# Substitutions in a Nanobody Against a Leucine-Rich Repeat Protein

The target is a leucine-rich repeat-containing protein from *Legionella pneumophila*.

Target sequence: MITTEILNIKNELIKRINTCSTQSDSRLDLSSLDLDRLSIDGLIETMQKIPKSVTTLNLSDNGLYQLGTEHLAAALTRLPKASPRLI

Starting nanobody, numbered sequentially along the chain shown: QVQLQESGGGLVQAGGSLRLSCAASGSSIENAVVGWYRQAPGKQREFVAISGDIGDNYAGSVKGRFTISRDNAKNTVYLQMNSLEPEDTAVYYCNVFIRRRDYWGQGTQVTVSA

In silico complex, binder last:
């Protein structure tokens, strides 16, 4: 059951990122997806897939404060070079 | 508007292979996120595979045995299923996500005998 929930999170990420990429949106909303349930590696992988065109990234309401500063910083360093504005 | 028609299901012995097809009409799948789900009797529908621009994802139980693919010229999604097990027995549903909407086929039965 826990594996099914993580798969659902990853699949929703694929859908939202794909929509953003194909429409060349500068804003990407990844809020309220329970991203804190992903492994640190899964979160890093997600950050690496965010399109470089994104200038505003919404990560609110994902419980990320629970990861601690070290793990959260490790994930955020994987954002594209043109670091988006975080919400 | 988007209609999906699955085919390729059937009865196969354990260890065998099947290829499912899903022909889409009403919209091109070129920019779509495509997927496969399955439902065994008495169980909830479960995720099998998904594919989009940024990559593919598979359920752990099928990873390494199943491959999702598509042919944009034929507007068709595929699921290659190898090393089939009795636990793979289910109705398989094609899914296309495009323009922020999910579309579903009616399903095709796959039965894997011991």
């Amino acid at each position: 059951m826990i594996t099914t929930e993580i798969l659902n999170i990853k699949n929703e990420l694929i859908k939202r990122i794909n929509t953003c990429s194909t429409q060349s949106d500068s804003r990407l909303d990844l809020s309220s997806l329970d991203l804190d349930r992903l492994s640190i590696d899964g979160l890093i992988e997600t950050m690496q897939k965010i399109p470089k065109s994104v200038t505003t990234l919404n990560l609110s309401d994902n419980g990320l404060y629970q990861l601690g500063t070290e793990h959260l910083a490790a994930a955020l360093t994987r954002l594209p070079k043109a670091s988006p504005r975080l919400i | 508007q988007v209609q999906l028609q699955e085919s390729g299901g059937g009865l196969v012995q354990a260890g065998g292979s099947l290829r499912l097809s899903c022909a889409a009409s009403g919209s091109s799948i070129e920019n779509a996120v495509v997927g496969w789900y399955r439902q065994a009797p008495g169980k909830q529908r479960e995720f099998v595979a998904i594919s989009g621009d940024i990559g593919d994802n598979y359920a752990g139980s099928v990873k390494g045995r199943f491959t999702i693919s598509r042919d944009n010229a034929k507007n068709t999604v595929y699921l290659q299923m190898n090393s089939l097990e009795p636990e793979d027995t289910a109705v398989y549903y094609c899914n296309v996500f495009i323009r922020r909407r999910d579309y579903w086929g009616q399903g095709t039965q796959v039965t894997v005998s011991a």

All structures and binding effects described here were computed, not measured, and any of them could be mistaken.

1. Round 1 combined Y58L in CDR2 with F97L in CDR3. It was a pair whose computed consequence was much worse binding, so neither substitution was kept. In the starting design, the binder's Tyr58 made only slight contact with the target's Leu7, while its Phe97 lay against the target's Lys15. The variant could not be placed dependably on the target. Both changes removed an aromatic ring, which may have cost contact surface, but the round does not separate them.

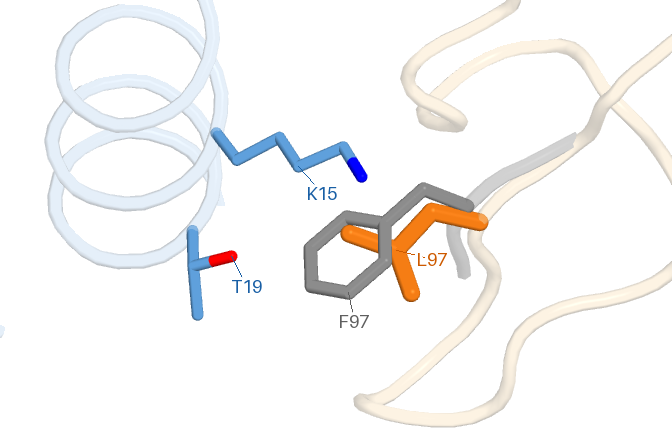
Close-up of F97L laid onto the earlier design's pose, with the old side chain gray, the new one orange and the target's Lys15 and Thr19 blue. Dashes in these pictures mark polar contacts in a single prediction; the text follows the consensus of the predictions, so the two can differ.

2. Round 2 made one substitution in CDR3, R100N. Within the binding region of the binder, it was predicted to disfavor binding strongly, and Arg100 stayed. That arginine had touched the target's Thr19, hydrogen-bonded to Gln23 and formed a salt bridge with Asp25. With asparagine, no reliable pose emerged. Asparagine is shorter and uncharged, so it probably could not replace this set of contacts.

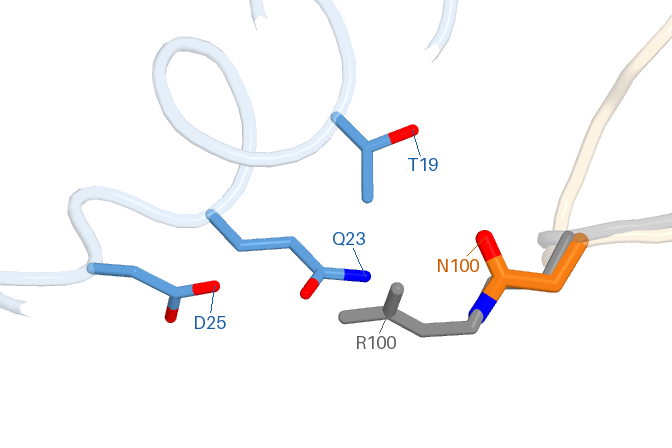
Close-up of R100N laid onto the earlier design's pose, with the target's Thr19, Gln23 and Asp25.

3. Round 3 paired N31S in CDR1 with D53W in CDR2. The grip of this variant on the target was predicted to loosen greatly, and the best design so far was unchanged. Asn31 and Asp53 of the binder had each hydrogen-bonded through the backbone to the target's Asn18, and Asn31 had also rested on Thr22. The modelled complex was too uncertain to show what replaced these contacts. Bulky, largely nonpolar tryptophan may suit the polar Asn18 poorly, though N31S could also have contributed.

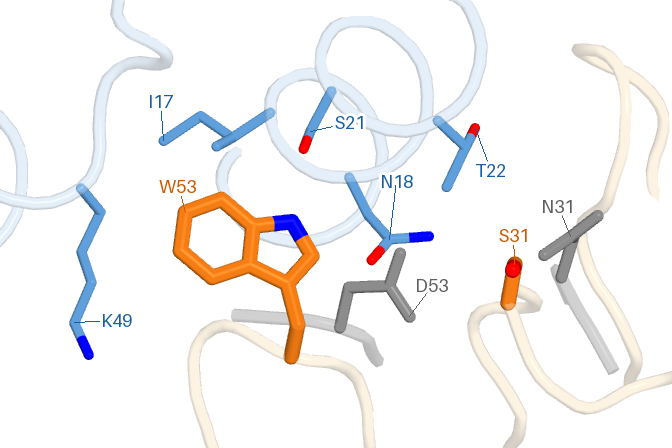
Close-up of D53W and N31S, with the target's Ile17, Asn18, Ser21, Thr22 and Lys49.

4. Round 4 changed two neighbors in CDR3, R99K and R100Y. What the pair produced, where the target was concerned, was tighter predicted binding, and both substitutions were carried forward. Arg99 had made no lasting contact, and Lys99 only brushed the target's Thr19 and Gln23. Tyr100 kept the contact with Thr19, gave up the links to Gln23 and the salt bridge to Asp25, and gained hydrogen bonds to Asp25 and the backbone of Cys20. Tyrosine offers both a ring and a hydroxyl, which may explain the fit. Nearby, the backbone hydrogen bond to Asn18 passed from the binder's Asn31 to its Ile54.

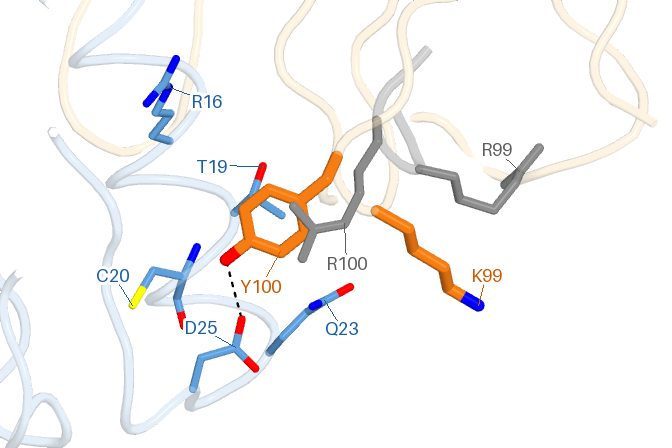
Close-up of R100Y and R99K, with the target's Arg16, Thr19, Cys20, Gln23 and Asp25.

5. Round 5 joined D53I in CDR2 to Y100N in CDR3. The flag on this pair was a predicted affinity loss, plain rather than extreme, and Asp53 and Tyr100 were retained. Ile53 preserved the backbone hydrogen bond to the target's Asn18 and added contact with Thr22. Asn100, however, lost both hydrogen bonds of Tyr100 and kept only a faint touch on Thr19. The smaller side chain at position 100 probably mattered, although the pair leaves the share of each change open.

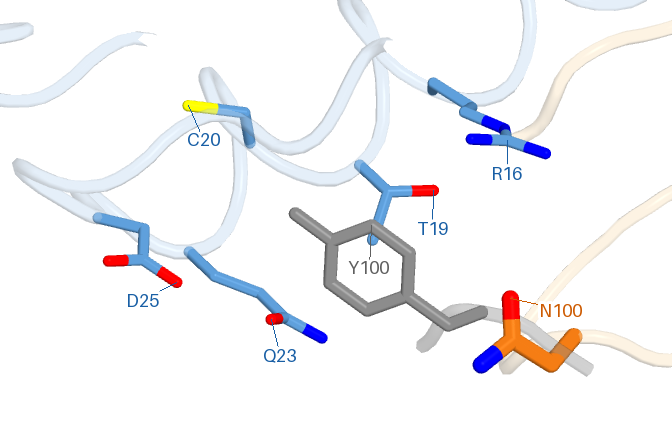
Close-up of Y100N, with the target's Arg16, Thr19, Cys20, Gln23 and Asp25.

6. Round 6 made the single CDR3 substitution F97Y. Modelled scoring suggested better binding to the target, and Tyr97 joined the best design so far. Phe97 had rested on the target's Lys15; Tyr97 did the same and reached Thr19 as well. The ring was retained while a polar hydroxyl was added, which plausibly suits a surface carrying a lysine and a threonine.

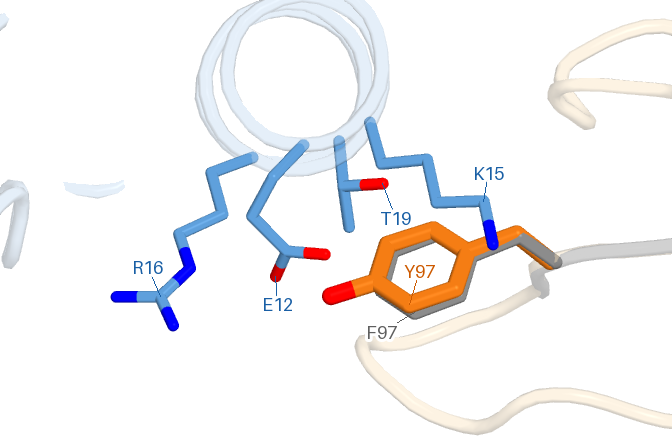
Close-up of F97Y, with the target's Glu12, Lys15, Arg16 and Thr19.

7. Round 7 combined V33A in CDR1 with Y97F in CDR3. It was a pair whose predicted consequence was far worse binding, and neither change was adopted. Val33 had contacted the target's Lys15 and Asn18, and Tyr97 had covered Lys15 and Thr19. No trustworthy pose was found for the variant. Because Phe97 had already served in an earlier best design, the loss of side-chain bulk in V33A is the likelier source of most of the damage.

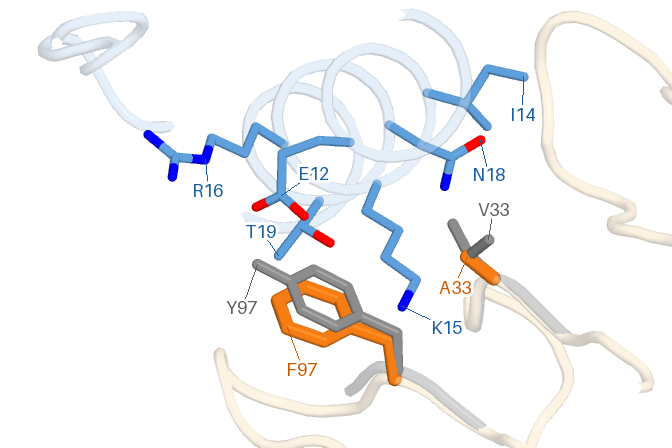
Close-up of Y97F and V33A laid onto the earlier design's pose, with the target's Glu12, Ile14, Lys15, Arg16, Asn18 and Thr19.

8. Round 8 changed I54V in CDR2 together with K99R and Y100F in CDR3. Within the binding region, the trio was predicted to disfavor binding strongly, so all three original residues remained. Ile54 had sat against the target's Ile14, Ile17 and Asn18; Lys99 had made only slight contacts; Tyr100 had held Cys20 and Asp25. The variant's placement was unreliable. Phenylalanine lacks the hydroxyl needed for tyrosine's side-chain hydrogen bonds, a likely but unisolated cause.

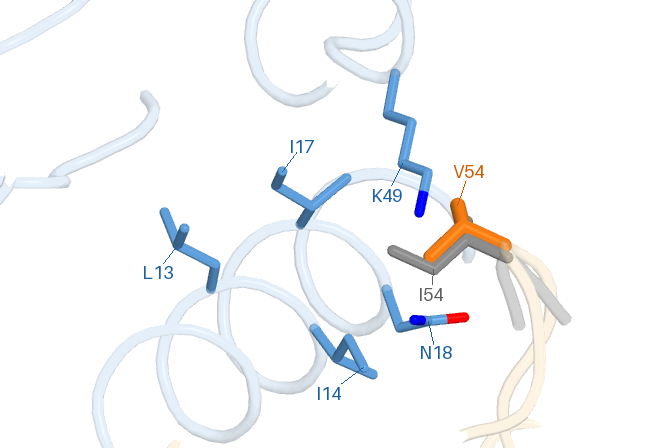
Close-up of I54V, with the target's Leu13, Ile14, Ile17, Asn18 and Lys49.

9. Round 9 brought together I54V in CDR2 and Y97F and Y100N in CDR3. The grip of this variant was predicted to loosen greatly, and it was set aside. The binder's Ile54, Tyr97 and Tyr100 had between them covered the target from Ile14 to Asp25, and the model gave no dependable view of what the replacements did. All three side chains became smaller or less polar, so contact was probably lost, but no single change can be blamed.

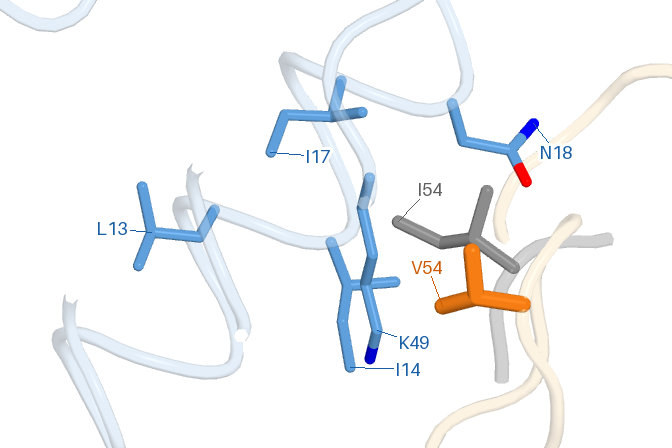
Close-up of I54V laid onto the earlier design's pose, with the target's Leu13, Ile14, Ile17, Asn18 and Lys49.

10. Round 10 altered three CDR3 positions: Y97Q, K99N and Y100T. What the trio produced, where the target was concerned, was much weaker predicted binding, and none was kept. Tyr97 had lain over the target's Lys15 and Thr19, while Tyr100 had combined contact at Thr19 with hydrogen bonds to Cys20 and Asp25. No firm pose was obtained. Glutamine and threonine are polar but lack a ring, so polarity alone may not be enough here.

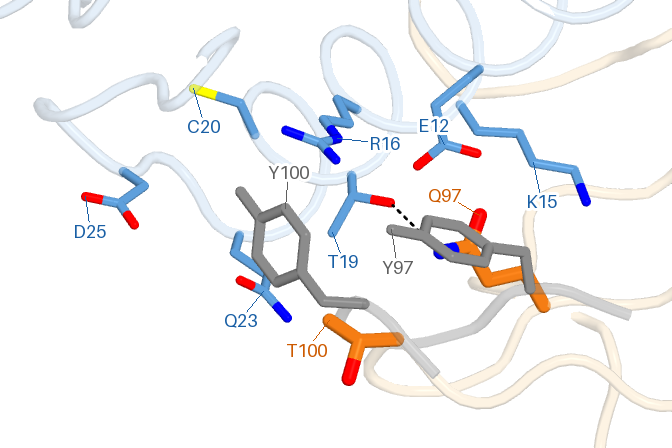
Close-up of Y97Q and Y100T, with the target's Glu12, Lys15, Arg16, Thr19, Cys20, Gln23 and Asp25.

11. Round 11 changed three consecutive CDR2 residues: G52S, D53N and I54F. The flag on the trio was a predicted affinity gain, and all three were carried forward. Ser52 made only slight contact with the target's Ile14 and Asn18. Asn53 kept the backbone hydrogen bond to Asn18 and added one from its side chain. Phe54 lost its own backbone hydrogen bond and its contact with Ile14, but reached Lys49 while still touching Ile17 and Asn18. There were costs too: Asn57 lost its hydrogen bond to Asn11, and the binder's Asp102 came near the target's like-charged Glu12. The extra polar link and larger nonpolar ring may have outweighed them, though the changes were not tested separately.

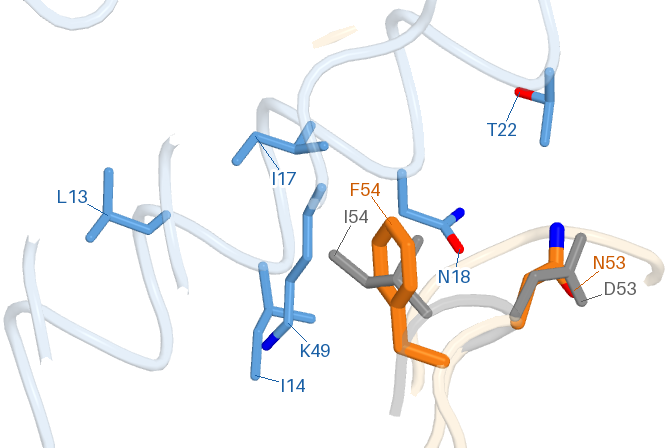
Close-up of I54F and D53N, with the target's Leu13, Ile14, Ile17, Asn18, Thr22 and Lys49.

12. Round 12 made the single CDR3 substitution Y100I. Computed scoring suggested far poorer binding to the target, and Tyr100 stayed. It had touched the target's Arg16 and Thr19 and hydrogen-bonded to Asp25 and the backbone of Cys20. Ile100 kept only a faint contact with Thr19. Isoleucine's side chain cannot form hydrogen bonds, which probably explains much of the loss.

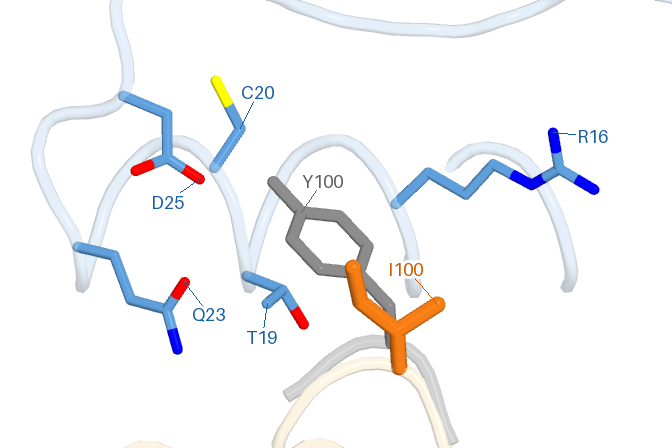
Close-up of Y100I, with the target's Arg16, Thr19, Cys20, Gln23 and Asp25.

13. Round 13 joined S52I in CDR2 to D102Y in CDR3. It was a pair whose predicted consequence was far worse binding, and both original residues were retained. Ser52 had contributed little, but Asp102 had formed a salt bridge with the target's Lys15 despite lying near Glu12. The variant had no dependable pose. Tyrosine cannot supply aspartate's negative charge, a plausible reason, though S52I may share the blame.

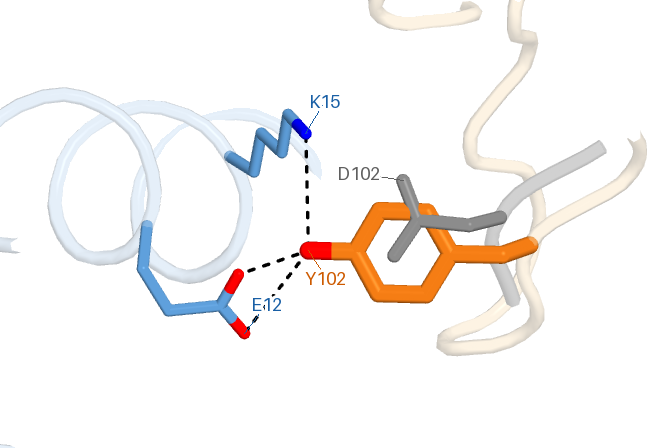
Close-up of D102Y, with the target's Glu12 and Lys15.

14. Round 14 paired S52R in CDR2 with K99L in CDR3. Within the binding region, the pair was predicted to disfavor binding strongly, and it was not carried forward. Both replaced residues had made only slight contacts: Ser52 with the target's Ile14 and Asn18, Lys99 with Thr19 and Gln23. The variant could not be placed with confidence, and those contacts do not explain so large a fall.

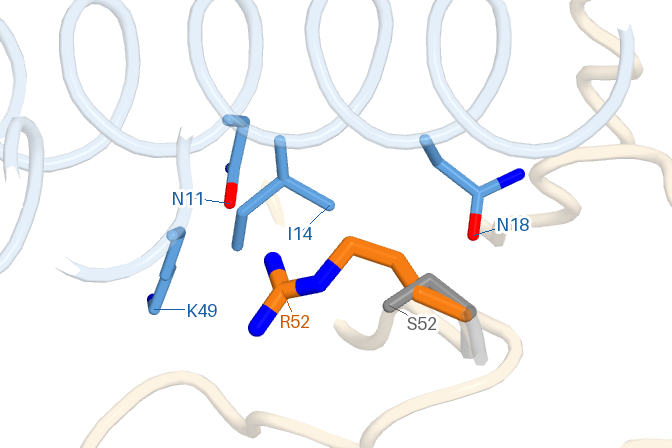
Close-up of S52R laid onto the earlier design's pose, with the target's Asn11, Ile14, Asn18 and Lys49.

15. Round 15 combined F54M in CDR2 with Y100N and D102N in CDR3. The grip of the variant was predicted to loosen greatly, and the best design so far stood. Met54 held Phe54's contacts and added Ile14 of the target. Asn102 exchanged the salt bridge with Lys15 for a hydrogen bond, while Asn100 retained only a weak touch on Thr19. The losses thus appeared in CDR3, where charge and a large polar ring had both been removed.

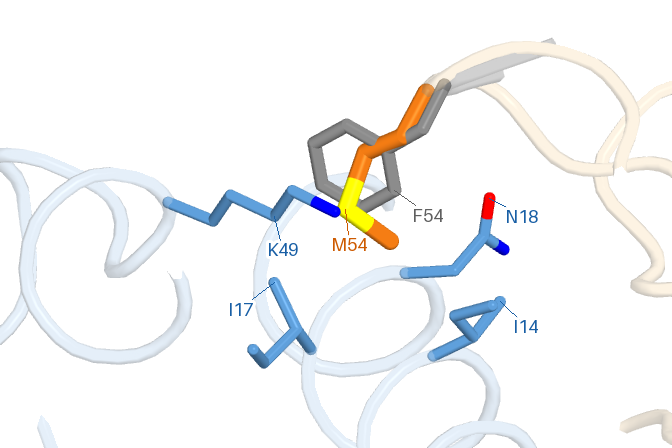
Close-up of F54M, with the target's Ile14, Ile17, Asn18 and Lys49.

16. Round 16 changed S52N and F54G in CDR2 and N95Q in CDR3. What the trio produced, where the target was concerned, was much weaker predicted binding, and none was adopted. Asn52 gained contact with the target's Ile14, but Gly54 lost all steady contact, and Gln95 gave up Asn95's hydrogen bond to Lys15. Asn53 also lost its backbone hydrogen bond to Asn18. Glycine has no side chain to cover the surface, a likely contributor among several.

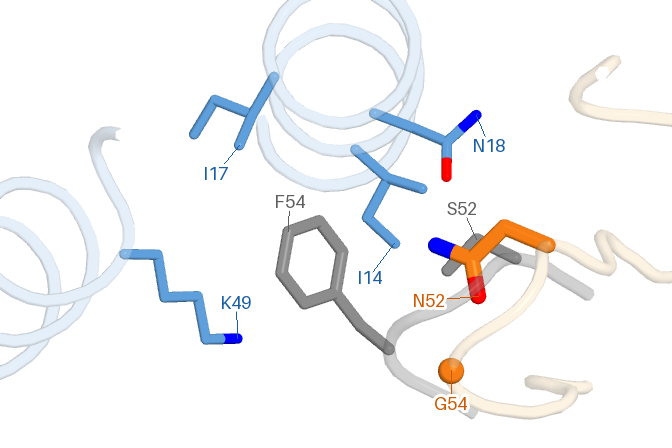
Close-up of F54G and S52N, with the target's Ile14, Ile17, Asn18 and Lys49.

17. Round 17 tested Y100N in CDR3 by itself. The flag on it was a large predicted affinity loss, and Tyr100 was kept. Asn100 lost the contact with the target's Arg16 and both hydrogen bonds, to Asp25 and to the backbone of Cys20, leaving a slight touch on Thr19. Asparagine is polar but smaller and without a ring, so it probably cannot span the same contacts.

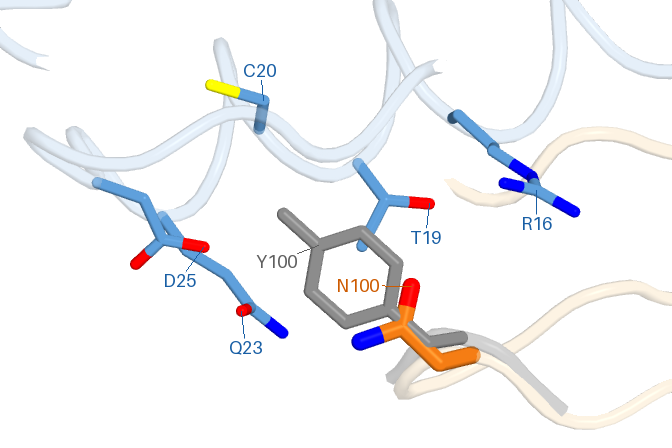
Close-up of Y100N, with the target's Arg16, Thr19, Cys20, Gln23 and Asp25.

The best design overall was the one reached in round 11, carrying G52S, D53N, I54F, F97Y, R99K and R100Y. It was predicted to bind far better than the starting nanobody.

Final sequence: QVQLQESGGGLVQAGGSLRLSCAASGSSIENAVVGWYRQAPGKQREFVAISSNFGDNYAGSVKGRFTISRDNAKNTVYLQMNSLEPEDTAVYYCNVYIKYRDYWGQGTQVTVSA

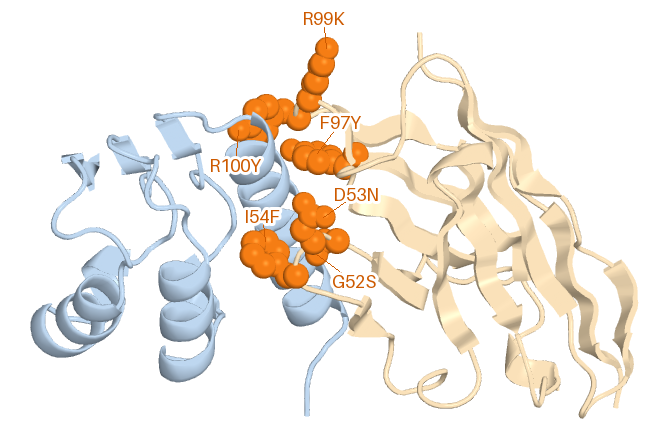
The whole final complex, with the target pale blue, the binder pale orange and the side chains that differ from the start shown as orange spheres.

**What this target wants from a binder**

The predictions favor a CDR3 centered on Tyr100, whose ring and hydroxyl together serve the target's Arg16, Thr19, Cys20 and Asp25. Asparagine and isoleucine each failed there alone; phenylalanine and threonine failed only in company. Arginine worked in the starting design, but tyrosine, introduced with R99K, was favored over it.

At position 97, the predictions favor an aromatic residue over Lys15, with tyrosine ahead of phenylalanine. Leucine and glutamine appeared only in losing combinations. Asp102 offers a negative charge to Lys15, and both attempts to remove that charge lost, though never in isolation. Asn95 adds a hydrogen bond to the same lysine.

In CDR2, the favored set is Ser52, Asn53 and Phe54: a polar residue facing Asn18 beside a large nonpolar one near Ile17 and Lys49. Their separate contributions are unknown. In CDR1, Val33 appears worth keeping for its bulk, and Asn31 for its contacts with Asn18 and Thr22, although the evidence for Asn31 is weaker. Phe47 and Ile50 also touch the target but were never varied.

What the predictions advise against is shrinking position 100 or stripping it of its hydroxyl, giving up the ring at 97, and emptying position 54. Position 99 makes little contact, and its best residue remains unsettled.